Q: What surface does this minibinder cover on its target, the DNA endonuclease SmrA from Alteromonadaceae?

The target is: MKQSNDWISFSQTMNDVKPMTQDKVINKHNSLEQQKKLKRLNAIKAESQDDNTLTTEFVEPIDPYDYLSFKRDGVQEGVYRKLRLGKYPIDAQLNLHRLTLSEARIEVFQFIKDCYQHNVRTLLIIHGIGQHSKPYPALLKSHINHWLPTLNTVLAMHTAQKHHGGYGATYVLIRKSADKKRENRERHSKRFV

The 63-residue starting binder is: QPPRRAERILFVDDPEDGRIYALIYIDGERYRVDLSDRRALERFRELAARGDRFLERLARRLQ

Co-folded model of the target and the binder:
């Protein structure tokens, strides 16, 4: 409820006789589900503290106006070209504006993790050019350039097209979650088009 | 000064109800907008049109 309670749902302003959101979370085994959720939450916290491998140490600086580019082996050239050209829809966006390096480290790691869990594929990370960043120009951009290739979930990245932020933003392609395919929870997926 | 949080938006399909949501995090607030509910979208846009900078930024990101 706490994390859900922070959410403002605009659907509720239209019809309060639809208890859909409550029916969705209410079942006969609520107390068991709460115990399972608590155990999972504690495990996730412990894992997250141990699991964040992103460094805040010095990395090789990149020029503020250079492109970031990375393609993991096995990514088809046509896929990388579409990513570079901004041809994929942007399924998620993270804005790191005004964050410190240590704040960005946490946010980038968690963002990639959340995107994978939600089966999000194409990301846009807005990090800024950093012309005047300390202790050297493009501090955050330089760390993004170092960080993303080290994350196994990341398949590719490229500096964004001008309309998506140009030199201050990066497209990221991540692995598709196999769990959604295998569990046949395909959103049953009579997802209406 | 309080630690800053990243603004982010995710477009997700909820497998339990089959609806498509935008999960919006901005200025420490969390918003869930049901993108398959035209009235929810219109209500969100009406609030943004009041000139609230916070809501205006959200409305631009939903375009």

A: The binder's first strand pairs, backbone to backbone, with target D91, Q93 and N95. Its side chains reach a target helix bearing F111, D114, C115 and H118, and the preceding binder loop meets target E103 and E107. The binder's third strand lies against the target's N-terminal segment, around W7, I8 and F10. All structures and effects here come from comparing computed predictions, not from measurements.

Q: With the starting binder as the reference, what's the likely effect of R4A+E16G+L23V+R39E?

A: Likely a large loss in binding. In the reference, binder R4 rests against target R98 and L99, and binder L23 against target W7 and H118. Shortening both may remove useful packing, but the variant cannot be placed reliably, and no single swap can be blamed.

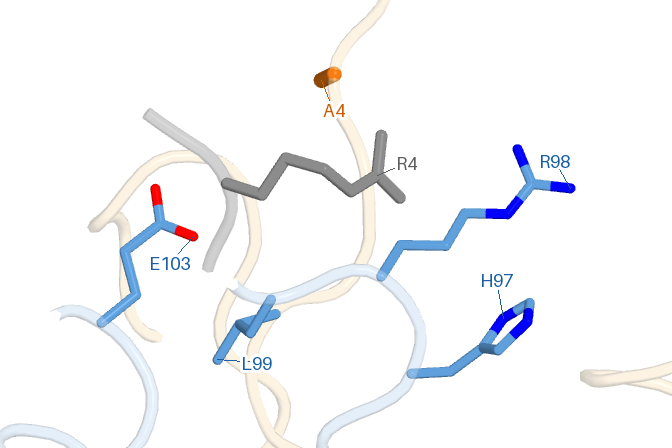
R4A overlaid on the reference pose, with the old side chain gray, the new one orange, and target residues including R98, L99 and E103 blue. Each close-up shows one of several predicted models, with close polar atoms joined by dashes; the discussion ignores those that don't recur across predictions.

Q: If E7S+R8S+R19I+Y31W goes in, is the complex more or less stable?

A: Much less stable, by prediction, with no dependable binding arrangement. Binder R8 normally lies across target L94 and F111 and forms a salt bridge with D114. Serine has neither that reach nor that charge, a plausible cause, though the accompanying swaps may contribute.

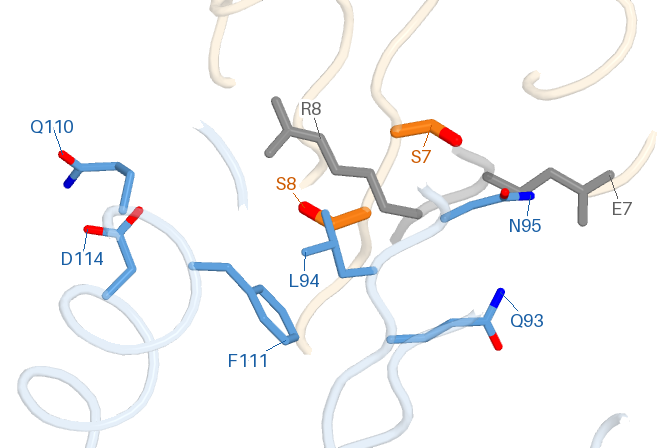
R8S and E7S near target L94, N95, F111 and D114.

Q: Following D14T, how does the binder compare with the reference?

A: It is predicted to bind far worse. Binder D14 has no persistent target contact, yet threonine there leaves the binder's placement uncertain. The contacts don't explain this.

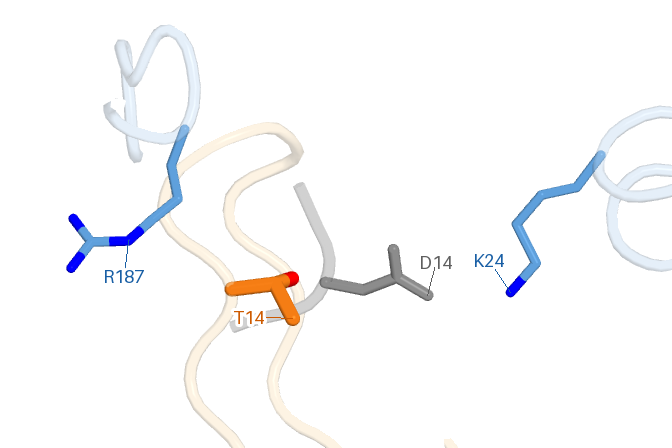
D14T overlaid on the reference pose, with target K24 and R187.

Q: What's the effect of R4Y+I9L+I20N+L47I on binding?

A: Negative, and strongly so in the prediction. Tyrosine replaces the flexible, charged binder R4 beside target R98 and L99. Binder I9, which pairs with target Q93, and binder I20 both become residues less inclined to form strands. That might weaken the sheet, but there is no trustworthy complex to inspect.

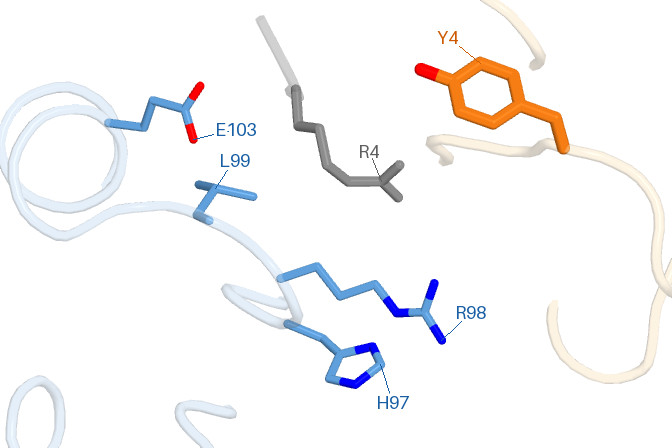
R4Y overlaid on the reference pose beside target R98, L99 and E103.

Q: What is A6R+R8S+V12L+R30S likely to do?

A: Likely a large loss in binding, with no clear docking position. Binder A6 sits against target L94 and E107, where arginine may be too bulky. The design also removes binder R8's charge beside target D114 and shortens binder R30, which lies against target D6 and W7. Any of these could matter.

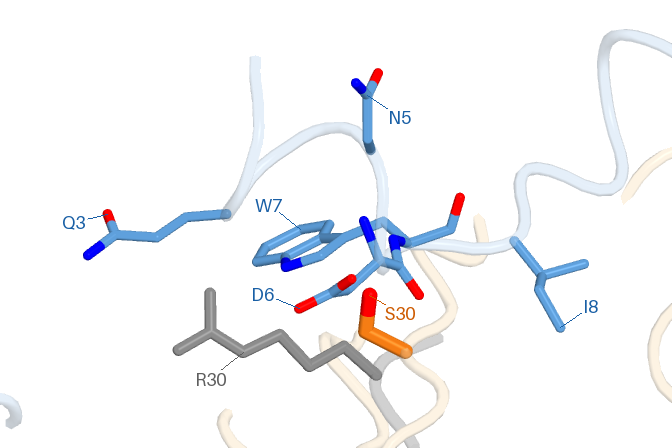
R30S overlaid on the reference pose near target D6, W7 and I8.

Q: Would E29R make the complex more or less stable?

A: More stable, as modelled, so this design becomes the reference. Binder E29, on the third strand, has no lasting target contact, and the arginine only grazes target I8. The binder shifts, however, bringing its I9 against target F192 and its F11 against target R191 and F192. The benefit of reversing this charge therefore seems indirect.

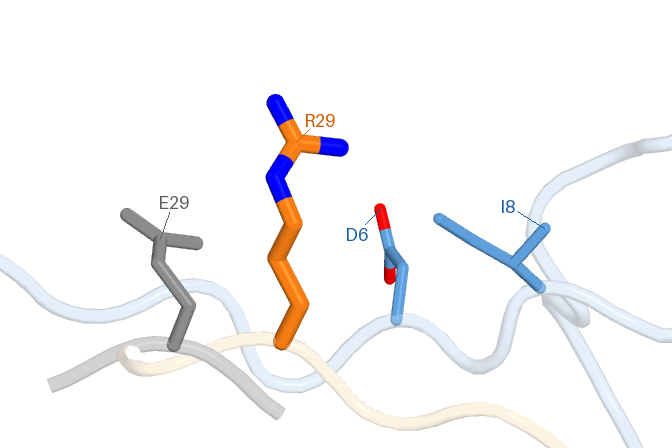
E29R near target D6 and I8.

Q: How does L10R+Y31F+D37E+R43L compare with that reference?

A: It is expected to bind far worse, and its placement is unresolved. Binder L10 nestles among target A92, F111, C115 and H118. Burying a charge in that largely nonpolar patch is probably costly, although the other swaps also alter residues touching target I8, F10 and Q12.

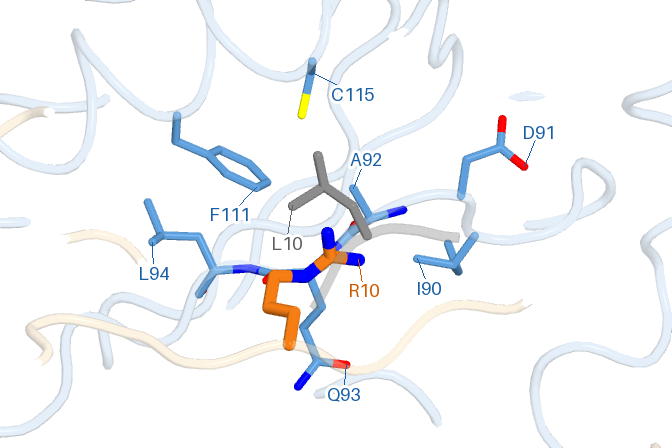
L10R overlaid on the reference pose among target A92, L94, F111 and C115.

Q: How does V12I+R39E+F44A+F54P affect binding?

A: Positively, by prediction, and all four swaps join E29R in the reference. Binder I12 keeps valine's contact with target H118, using a larger nonpolar side chain. F44A gives up packing with target F10, F54P drops faint contacts with target Q93 and N95, and binder position 39 has no regular partner either way.

The binder shifts, so that its R45 meets target P89 and I90 and its R4 hydrogen-bonds to the backbone of target R98, while some contacts with target N95, R191 and F192 go. Removing two bulky rings may let the first helix settle differently, but no swap earns the credit alone.

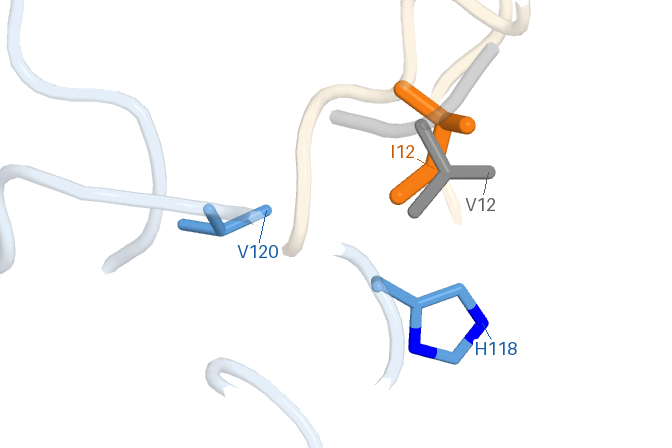
V12I beside target H118 and V120.

Q: What's the likely effect of L58V?

A: Likely a large loss in binding. Binder L58, in the second helix, makes no sustained target contact, so the contacts don't explain why the variant lacks a reliable placement. Valine is shorter and less suited to helices, and may disturb the binder's own fold.

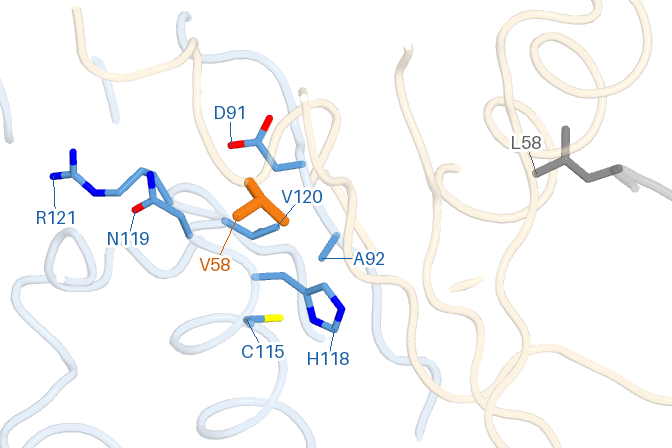
L58V overlaid on the reference pose, with target C115, H118 and V120.

Q: With E7S+L10I+I12T+A49L, is the complex more or less stable?

A: Much less stable, as computed. Binder S7 keeps the backbone pairing with target N95, and binder T12 still meets target H118. But isoleucine at binder position 10 loses leucine's contacts with target F111 and C115, picking up D114. Binder L49 lacks alanine's contact with target I90, and binder R4 leaves target R98 and L99. Shape may matter at position 10 as well as nonpolar character, though this design doesn't isolate it.

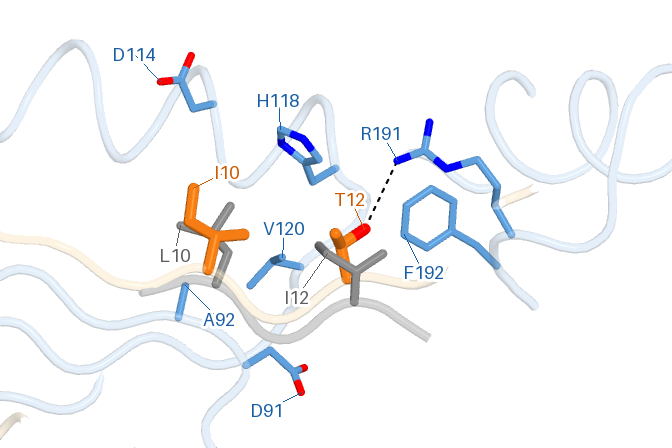
L10I and I12T near target A92, D114, H118 and V120.

Q: Following F11Y+D14E+E46T+R53Q, how does binding compare?

A: It is predicted to be far worse than the reference. Binder Y11 preserves the contacts with target D91, but E46T removes a hydrogen bond to target H164. As the binder shifts, its A48 loses a backbone hydrogen bond to target Q93, and its R4 leaves target L99. A looser hold by the first helix may be part of the cost.

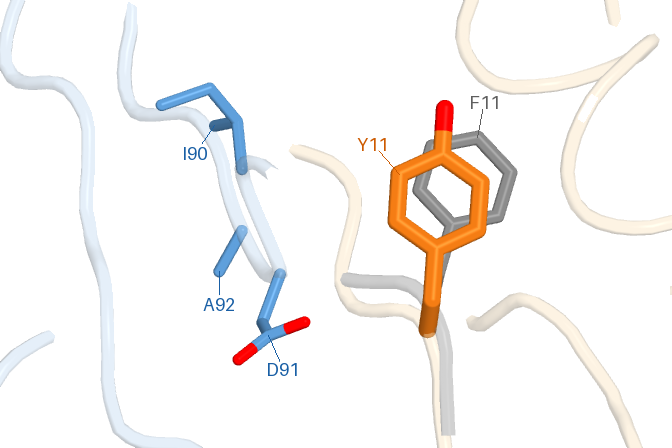
F11Y near target I90, D91 and A92, with the reference binder overlaid on the new pose.

Q: What's the effect of R8Q+I9W+L23F+A49E on binding?

A: Negative, by a wide predicted margin. Binder W9 spreads across target I90 through Q93, and binder F23 still touches target H118. However, binder Q8 keeps only target L94, losing F111 and the D114 salt bridge, and A49E gives up target H164. The added aromatic packing apparently cannot offset the losses.

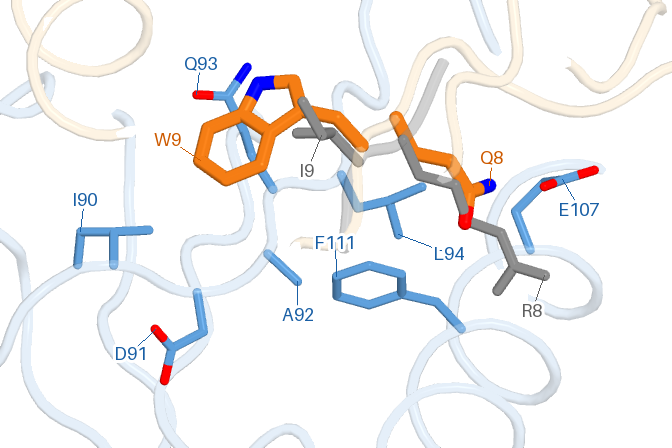
R8Q and I9W near target D91, Q93, L94 and F111.

Q: What's the likely result of R4I+E16R+R30L+R45T?

A: Likely a large loss in binding, with no convincing arrangement. Binder E16 and R30 have no consistent target partners in the reference. Binder R4, though, engages target R98, L99 and E103, and binder R45 lies on target P89 and I90 while forming a salt bridge with D91. Shorter, uncharged side chains probably cannot replace those two arginines.

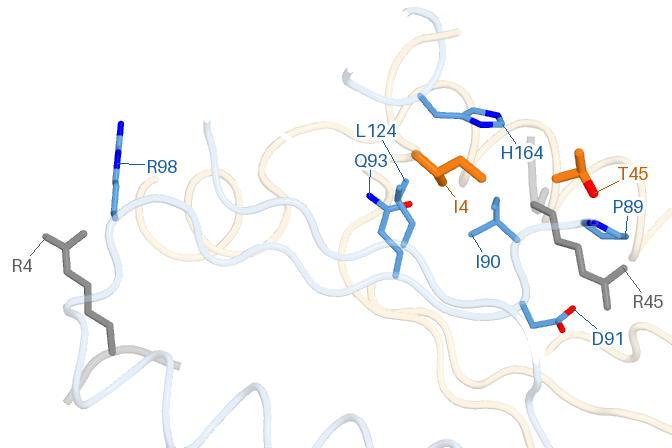
R4I and R45T overlaid on the reference pose, with target P89, I90, D91 and R98.

Q: Would L55F leave the complex more or less stable?

A: Less stable, in the prediction. Neither side chain at this second-helix position holds a target contact. The binder shifts, gaining contacts with target W7 and M14, while its R4 loses target L99 and its R50 loses target H163. The larger ring may act by changing the binder's internal packing.

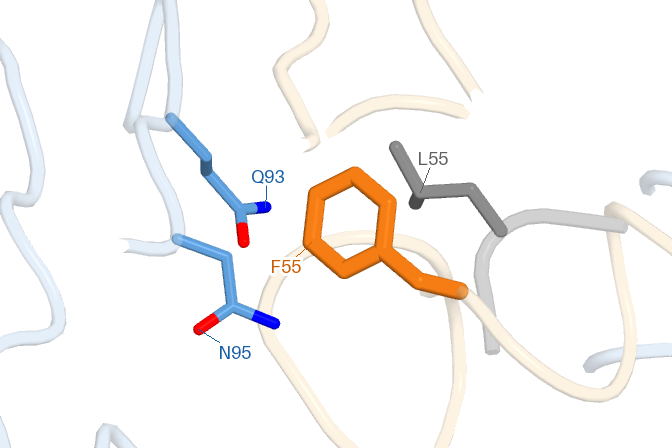
L55F with target Q93 and N95, the reference binder overlaid on the new pose.

Q: How does R5N+L10S+R45Q+A48L compare with the reference?

A: It is expected to bind far worse and cannot be positioned with confidence. The swaps remove the charges that binder R5 and R45 offer target E107 and D91, and put a small polar serine at the patch around target F111. Leucine may also crowd binder position 48, whose backbone bonds to target Q93. Their separate costs are unknown.

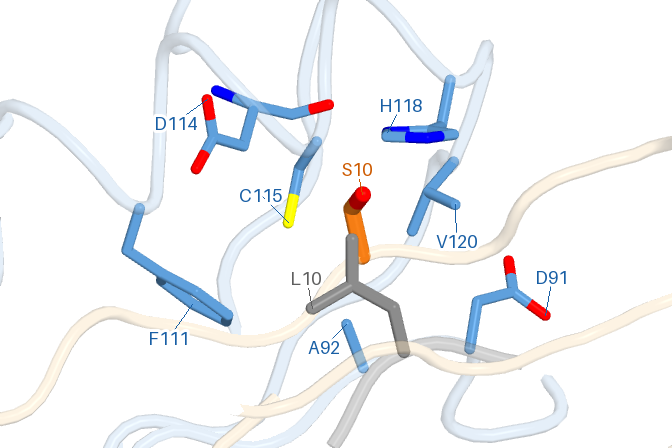
L10S overlaid on the reference pose among target A92, F111, C115 and H118.

Q: What's the effect of R53P on binding?

A: Neutral, as predicted, so the reference stays. Binder R53, in a loop, only brushes target N95, H97 and I126. Proline loses those glancing contacts, which suggests they contribute little.

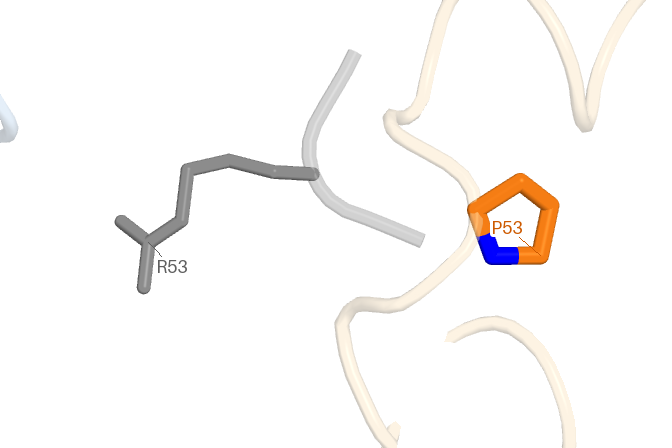
R53P, with the reference binder overlaid on the new pose.

Q: Which design comes out best overall?

A: The one carrying V12I+E29R+R39E+F44A+F54P. It is predicted to bind far better than the start, with a confidently modelled interface.

Its sequence is: QPPRRAERILFIDDPEDGRIYALIYIDGRRYRVDLSDREALERARELAARGDRPLERLARRLQ

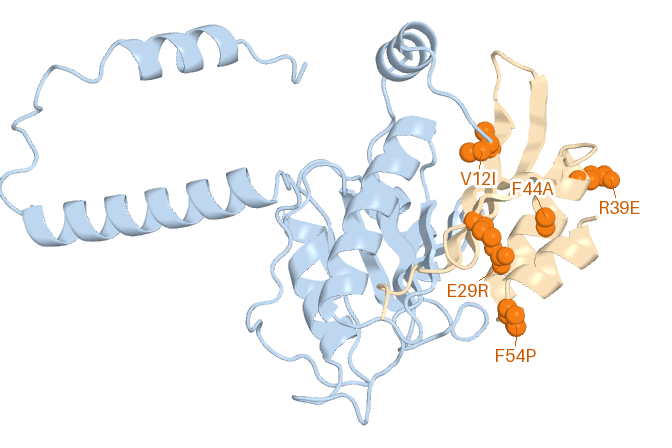
The whole final complex, with the target pale blue, the binder pale orange and side chains that differ from the start as orange spheres.

Q: What does this target want from a binder?

A: The predictions favor a strand whose backbone at binder positions 7, 9 and 11 pairs with target N95, Q93 and D91. They favor leucine at binder position 10 for the patch around target F111 and C115, with nonpolar binder I12 and L23 against target H118. Binder arginines at 5, 8 and 45 complement target E107, D114 and D91, while binder R4 reaches target R98, L99 and E103. The first helix adds an acidic E46 for target H164, small A48 and A49 beside target Q93 and I90, and a long R50 against target H163.

They disfavor designs that shorten those interface arginines or make binder position 10 charged, polar or branched near the backbone, though that evidence comes from combined swaps. Contact with the target's N-terminal segment appears dispensable. The predictions also favor keeping binder D14, R29, L55 and L58, where single swaps matter despite little or no target contact.